The surface that this nanobody covers on PhnH, a protein of the bacterial phosphonate C-P lyase system, has two kinds of terrain. Helices and strands supply a mostly hydrophobic patch, while the neighbouring loops mix prolines with polar and charged side chains.

The target sequence is: MKFVKQGFNDPIHDAQNVFRFILNAMSMPSSLQTMPSELSFGQANAATTQILLALTDSTTPIWISEAFKTDSELTQNLQFHANTPLATRQDKASFALLGGDQNADINEFCWGSAEYPETSTTLIIQVNSLSKGVELELSGPGIDGKALINVDGIHQSLLNQIMVISKSQPLGIDVLLTCENQLMALPRTTLIALANKEDSSCTLQ

The starting nanobody is: QVQLVESGGGLVQAGGSLRLSCAASGFSVELFDMYWYRQAPGKEREWVAAISGGGGATEYADSVKGRFTISRDNAKNTVYLQMNSLKPEDTAVYYCYVEITLHYWGQGTQVTVSA

Structure prediction before any mutation:
């Protein structure tokens, strides 16, 4: 018993509905999607919880950062509701979950291969805010020109690694940023730069 | 629901041409990288061609470069593979592929190139 909670009320319909929000985020990388449920397991926020319930199953091992490994509510409910195995190695993970204060060498995850493209890892990062913090400039598919976003509570080394994923196309890792019930996607095709680099400020004033 | 449906395969003599189509639904083909793969009997699946989201830059495996052309029609939400100068070693099931957090494959279409 311990920590088993209610999952989706209608697992098939709710999973399909959650997938539409994920698809919208991936189609419009600068957009902020408010996920339909407040359901959360342990330290996984509502957006993360819904993503895991909708996208993972017994065939999609998940690697979780150290902070989540001691979260019995998260791991028990994920196993109970989705039958999702924990990956002990990064190179065997279909999904990875990190807290924003956590770092990992994302080169150790699966970036896919020409022979087995379905082996790439989707990275889920829980952040402190999607409306404050470091300002990033996004461009690429699904973005008209350029768009500005803000992220607070992501480890600097992890952010630096994410900013160069697009250079490895067609191989790569898709990133899902979550905060509470909000989701923003950074697909592998999205170009990411620091917005404030032009704030050397008064050269034109 | 994301769906990919391939068509246009068939039997063709060496030196001939075929055009494969991948009709997509549930997403816009112009937003994501789209791929063609193929798998011959007893062989591992291999990448053939890609077209990038946005600008439509194309890439090809060395074995098909100069003979195959990937393209898309955004209005029809369809990706194409024009295959010219076909060889018996091009015989395979051809698959359309896109990744949007999940991995989406079409059902495949058989191409058979007779000597």
């Amino acid at each position: 018993m311990k920590f088993v909670k209610q999952g989706f009320n209608d697992p098939i319909h709710d999973a399909q509905n959650v997938f539409r929000f994920i698809l919208n985020a991936m189609s419009m990388p600068s957009s902020l999607q408010t996920m339909p449920s407040e359901l959360s397991f342990g330290q996984a926020n509502a957006a993360t919880t819904q993503i895991l319930l909708a996208l993972t199953d017994s065939t999609t091992p998940i690697w979780i950062s150290e902070a989540f490994k001691t979260d019995s509510e998260l791991t028990q409910n994920l196993q109970f509701h989705a039958n999702t195995p924990l990956a002990t190695r990064q190179d065997k993970a279909s999904f990875a979950l990190l807290g924003g204060d956590q770092n990992a060498d994302i080169n150790e995850f699966c970036w896919g291969s020409a022979e087995y493209p379905e082996t790439s890892t989707t990275l889920i990062i829980q952040v402190n805010s999607l409306s404050k913090g470091v300002e990033l400039e996004l461009s690429g598919p699904g973005i008209d020109g350029k768009a500005l976003i803000n992220v607070d509570g992501i480890h600097q080394s992890l952010l630096n690694q994410i900013m160069v994923i697009s250079k490895s196309q067609p191989l790569g890792i898709d990133v899902l940023l979550t905060c509470e019930n909000q989701l923003m996607a950074l697909p592998r095709t999205t170009l990411i730069a620091l917005a404030n680099k032009e704030d050397s400020s008064c050269t034109l004033q | 629901q994301v769906q990919l449906v391939e068509s246009g395969g068939g039997l063709v003599q060496a030196g001939g041409s075929l055009r494969l189509s991948c009709a997509a639904s549930g997403f816009s083909v112009e937003l994501f990288d789209m791929y063609w793969y193929r798998q011959a009997p007893g062989k591992e699946r291999e990448w053939v061609a890609a077209i990038s989201g946005g600008g439509g830059a194309t890439e090809y495996a060395d074995s098909v470069k100069g003979r195959f052309t990937i393209s898309r029609d955004n209005a029809k939400n369809t990706v194409y593979l024009q295959m010219n100068s076909l060889k018996p070693e091009d015989t395979a099931v051809y698959y359309c592929y896109v990744e949007i957090t999940l991995h989406y494959w079409g059902q495949g279409t058989q191409v058979t190139v007779s000597a």

Every structure and binding outcome here comes from computation, and none has been measured. Residues are numbered sequentially along each chain, without an antibody numbering scheme.

At the start, the binder's CDR3 loop lies against target F19, I22, L23, M26 and L55, with CDR1 alongside at M26 and S27. The binder's framework meets a target loop at A114, P117 and E118.

What does I100R do in CDR3, where the isoleucine rests on target L23 and M26? Predicted binding stays about the same, and the edit is not kept. The pose shifts, and the arginine lies against target P117, E118 and S120, near the like charge of R188. Binder F27 and F32 pick up target L23, and binder D33 forms a salt bridge with R188, so gains may offset losses.

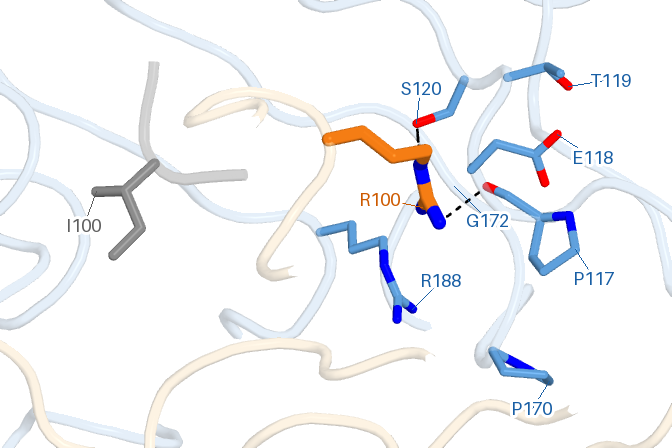
I100R near target P117, E118, S120 and R188, with the old binder laid onto the new pose, the old side chain in gray, the new one in orange and target residues in blue. Dashes in these pictures mark polar contacts in a single prediction; the text counts only contacts that most of the models share.

How does Y35D fare, replacing a CDR1 tyrosine that lies against target P170 and hydrogen bonds to its backbone? This design is predicted to bind far more weakly than the start, and it cannot be placed reliably on the target. Aromatic rings pack well against proline, and a short, charged aspartate probably supplies neither that surface nor the reach.

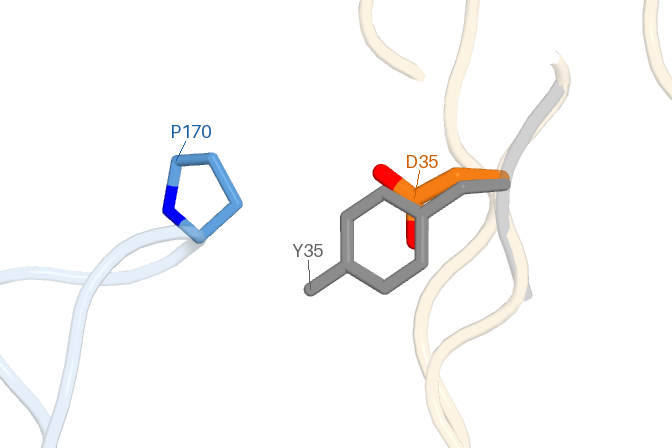
Y35D beside target P170, with the variant laid onto the earlier design's pose.

What comes of G53F, at a CDR2 glycine that only grazes target P141? The prediction is weaker binding, even though the new ring contacts target P141, Q169 and T189. Those contacts do not explain the loss, but the loop may need glycine's small size or backbone freedom.

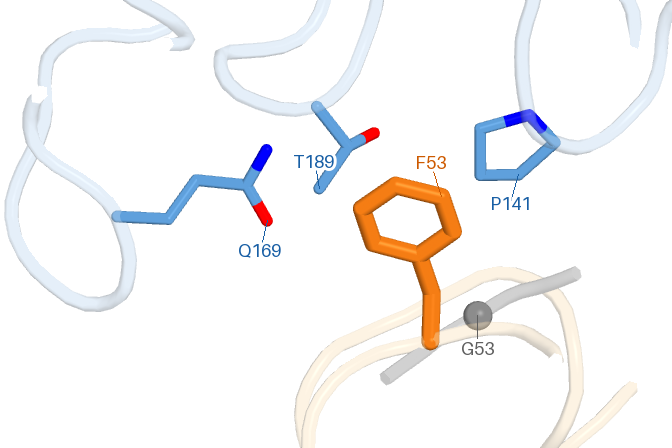
G53F with target P141, Q169 and T189.

Binder T101 sits against target I22, M26 and L55, so what happens with T101S? The nanobody is predicted to bind much more weakly, and no dependable pose emerges. Serine keeps the hydroxyl but lacks threonine's methyl group, which suggests that nonpolar bulk matters at this CDR3 position.

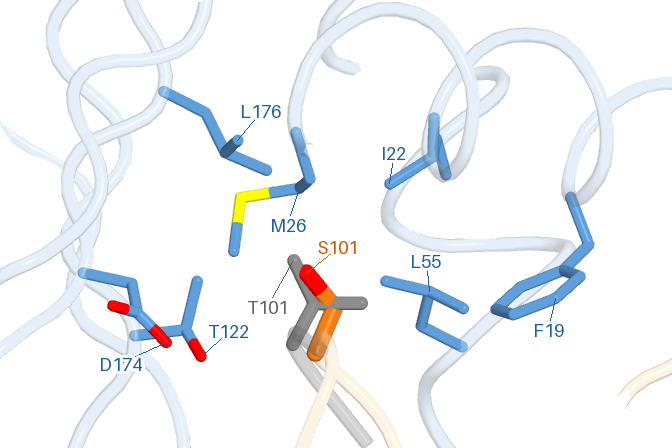
T101S among target residues including I22, M26 and L55.

What about the charge reversal E99R? This CDR3 glutamate hydrogen bonds to target S120 and forms a salt bridge with R188, while lying near the negative D174. With arginine, the design is predicted to bind more tightly and becomes the best design so far. The new side chain keeps the S120 bond, pairs with D174 and hydrogen bonds to the target backbone at T121 and G172, though it now rests against the positive R188. Elsewhere, binder Y35 gains a hydrogen bond to R188 and binder F32 reaches target L23. Relief of the repulsion with D174 is one plausible cause.

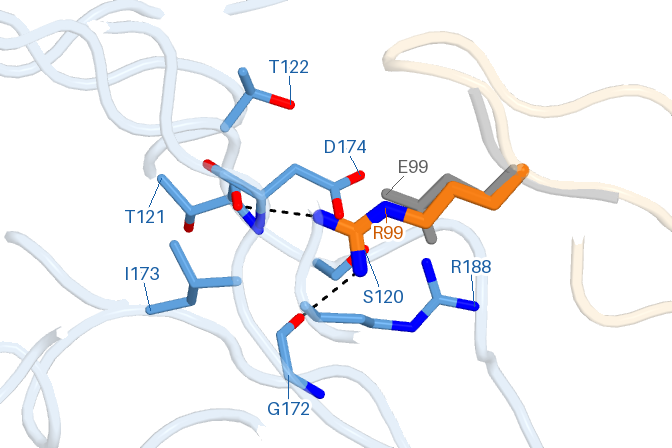
E99R with target S120, T121, G172, D174 and R188.

With R99 carried forward, how does L31N affect a CDR1 position that leans on target S27? Modelled binding is weaker. The asparagine only brushes target S27, P141 and G142, and binder Y35 loses its packing on target P170 and its bond to R188. A polar side chain may seat this part of the loop less snugly.

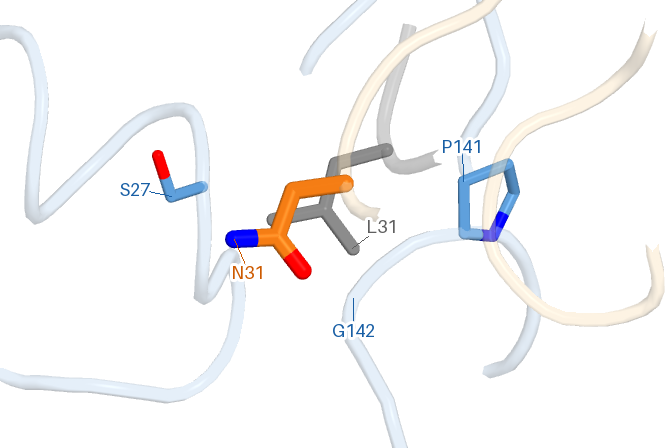
L31N near target S27, P141 and G142.

Next door, what does F32S do to a binder position whose ring covers target L23, M26 and S27? Predicted binding falls sharply, leaving no trustworthy pose to inspect. Serine is probably too small and polar to cover this largely greasy helix face.

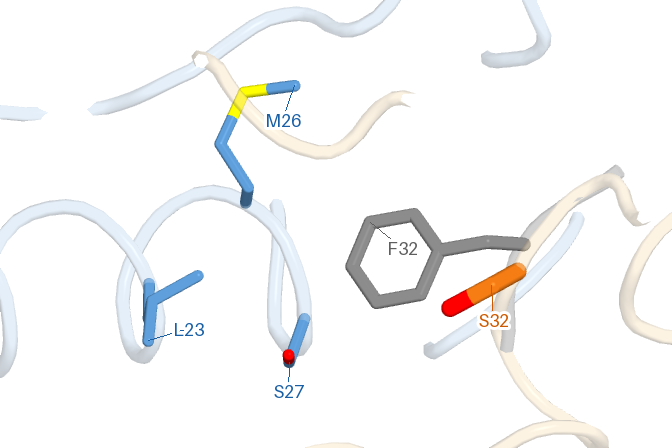
F32S with target L23, M26 and S27.

And what if F32D replaces that same ring with an acid? This design is also expected to bind far more weakly, and its placement is again uncertain. Besides giving up the ring's packing, aspartate would put a charge beside target L23 and M26, where shedding water is likely to be costly.

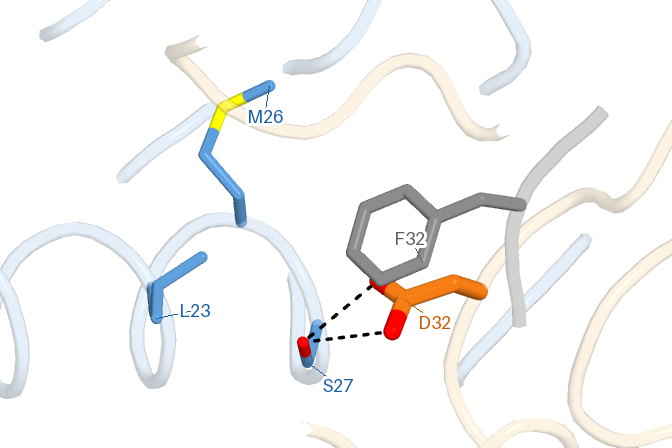
F32D beside target L23, M26 and S27.

How does the binder respond to F27V, at a CDR1 phenylalanine in only glancing contact with target L23? It is predicted to bind more weakly. The valine makes no lasting contact, binder V2 leaves target F19, and hydrogen bonds disappear between binder E44 and target Y116 and between binder R99 and the target T121 backbone. Such scattered losses suggest that the ring supports the binder's shape or orientation.

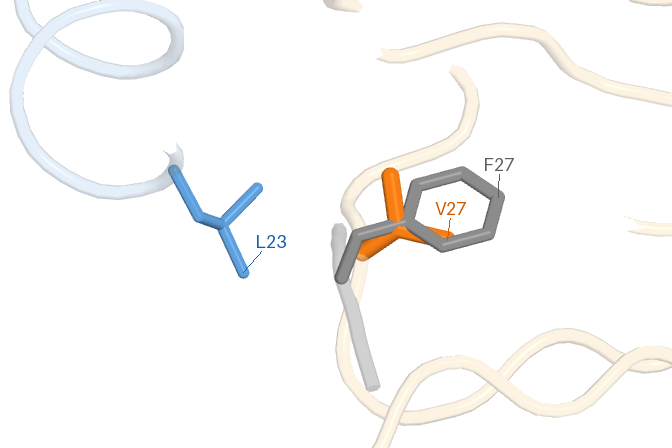
F27V near target L23.

What follows from S52R, at a CDR2 serine with no regular contact with the target? The design is predicted to bind more tightly, so R52 joins R99 in the best design so far. The arginine just skims target P170, too little to explain the gain, although its length may help it reach a loop that serine cannot.

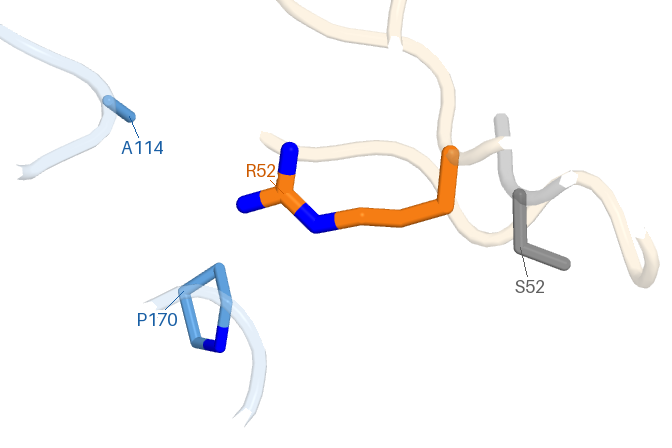
S52R with target A114 and P170.

Does E59D, which shortens a binder glutamate in light contact with target P170, make a difference? Predicted binding is essentially unchanged, and E59 stays. The aspartate has no consistent target contact, and the bond from binder Y35 to target R188 is lost. Neither that bond nor the touch on P170 seems to count for much.

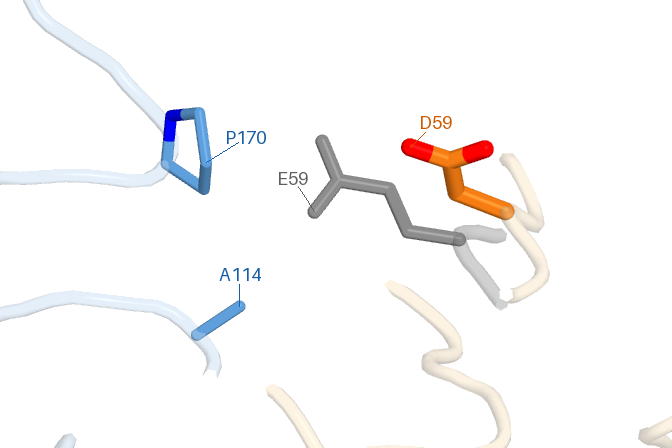
E59D near target A114 and P170.

What does F32S do now that R52 is present, with the phenylalanine still on target L23, M26 and S27? Once more the design is predicted to bind far more weakly, with no reliable pose. The gain in CDR2 apparently cannot make up for the missing ring.

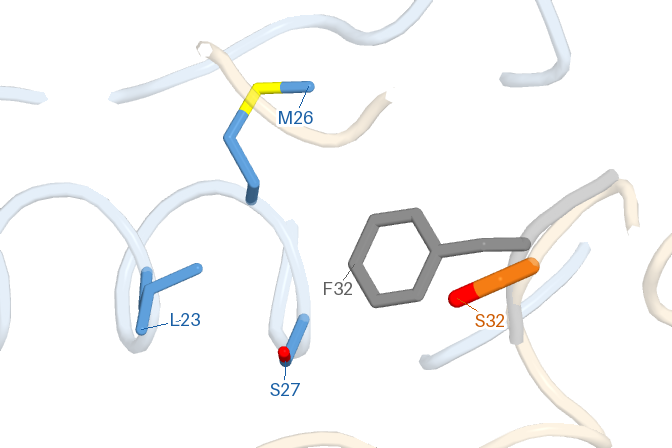
F32S alongside target L23, M26 and S27.

How about L31F, which enlarges the binder leucine resting on target S27? Computed binding weakens. The ring settles on target G142 instead, and binder Y35 loses its bond to target R188. Since asparagine also fared worse, the position may favor leucine's particular size and shape, with hydrophobicity alone not enough.

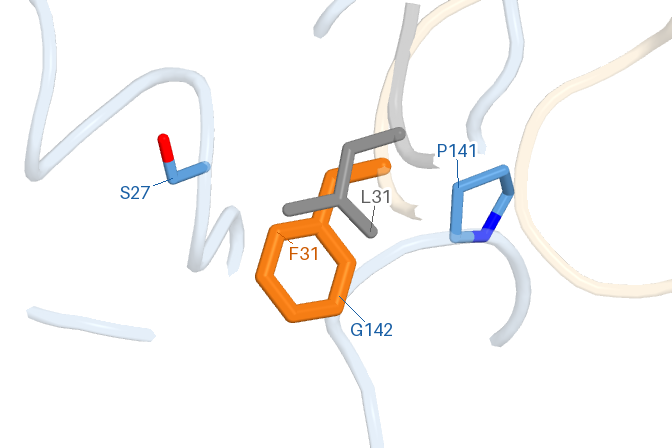
L31F with target S27, P141 and G142.

What happens when R99L swaps out the binder arginine, which at this stage hydrogen bonds to target S120? The design is predicted to bind about as tightly as the best design so far, and R99 is retained. Leucine makes only faint contact with target P117, S120 and R188, while binder V2 and Y35 lose their respective contacts with target F19 and R188. If a neutral residue does as well as arginine, the earlier gain probably owed more to removing glutamate than to adding a positive charge.

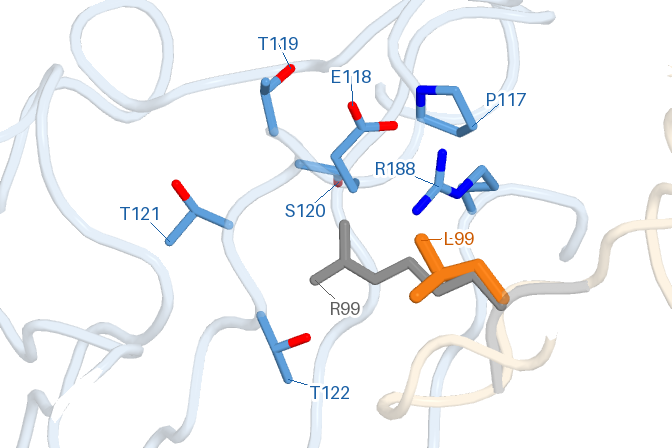
R99L among target residues including P117, S120 and R188.

Back at the CDR2 glycine that grazes target P141, what does G53L bring? Much weaker binding is predicted. Leucine presses against target P141 and T189, and binder Y35 again loses its bond to target R188. Both bulky replacements add contacts yet do worse, consistent with a cramped site or a backbone shape that suits glycine.

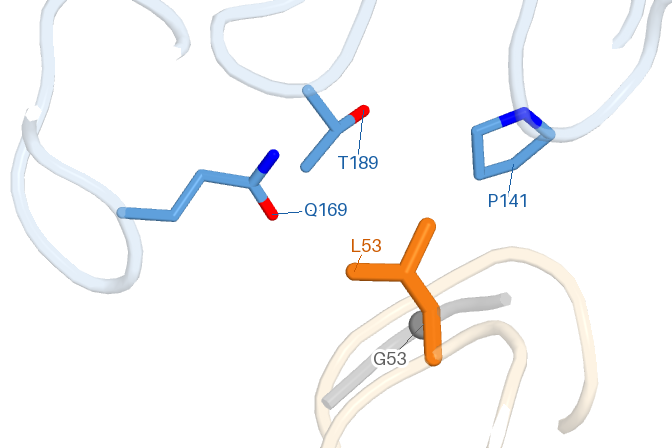
G53L beside target P141, Q169 and T189.

What is the effect of T101I, at the CDR3 threonine that now rests on target M26? This design is predicted to bind more tightly and takes over as the best design so far. Isoleucine keeps M26 and also reaches target L55, F95, T122, D174 and L176. It branches like threonine but is larger and wholly nonpolar, so it likely fills this mostly hydrophobic pocket better. That reading also fits the steep loss with serine.

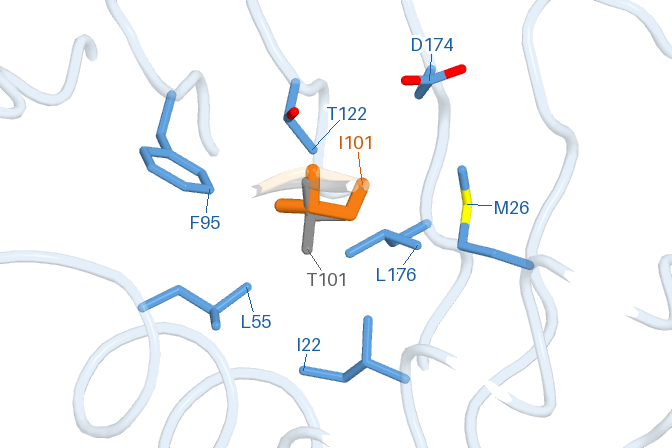
T101I with target M26, L55, F95, T122, D174 and L176.

With I101 in place, how does F32L fare, trading the ring on target M26 and S27 for an aliphatic side chain? The nanobody is predicted to bind far more weakly. Leucine scarcely reaches target L23, M26 and S27. Binder Y37 and W47 lose their packing on target E115 and A114 respectively, and binder E44 comes near the like charge of E115. Binder R99 gains packing on target R188 but loses a hydrogen bond to T122. Taken with serine and aspartate, this points to a need for phenylalanine's broad, flat surface.

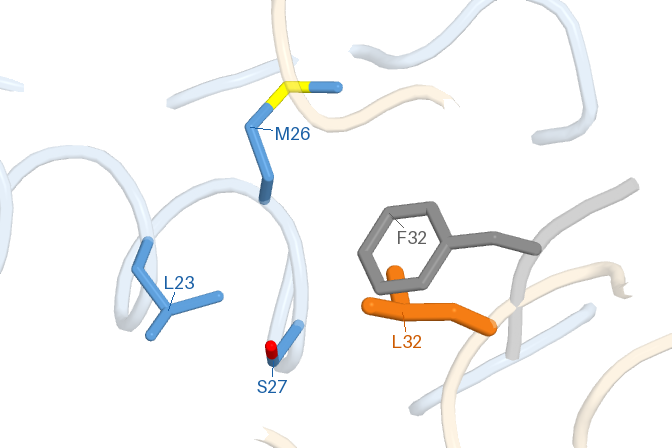
F32L near target L23, M26 and S27.

The best design overall is S52R+E99R+T101I, which is predicted to bind far more tightly than the start and has a confidently modelled interface.

Its sequence is: QVQLVESGGGLVQAGGSLRLSCAASGFSVELFDMYWYRQAPGKEREWVAAIRGGGGATEYADSVKGRFTISRDNAKNTVYLQMNSLKPEDTAVYYCYVRIILHYWGQGTQVTVSA

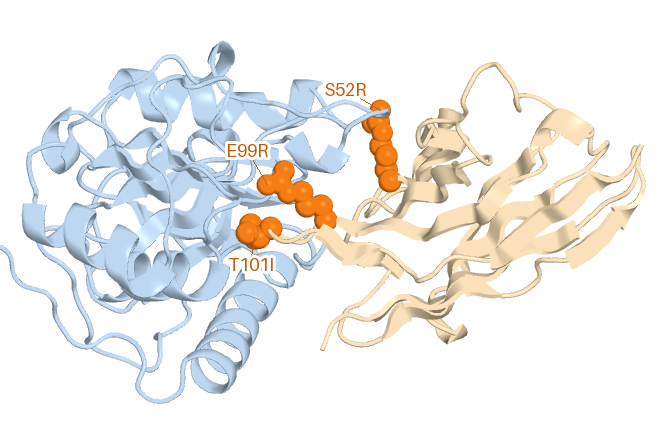
The whole final complex, with the target in pale blue, the binder in pale orange and the side chains changed by S52R+E99R+T101I as orange spheres.

For this face of PhnH, the predictions favor well-fitted hydrophobic side chains on the helical patch. That means phenylalanine at binder position 32, over target M26 and S27, and isoleucine at 101, in the pocket lined by target M26, L55, F95 and L176. Binder I100, L102 and Y104 extend this cover toward target L23 and F19, although position 100 tolerates arginine with a shift in pose.

Toward the target's loops, they favor arginine at binder position 52, which in the final model hydrogen bonds to the backbone of target Q169, and arginine or leucine at 99. Binder D33 and R45 form salt bridges with target R188 and E118 respectively, and binder Y37, W47 and Y97 cover the target loop around A114 and P117, though no edit tests these positions.

The predictions also favor keeping binder F27, L31, Y35 and G53, even where their direct contacts look modest. The things to avoid are an acid at 99 beside target D174, bulk at 53, a smaller polar side chain at 101, and loss of the aromatic ring at 32 or 35.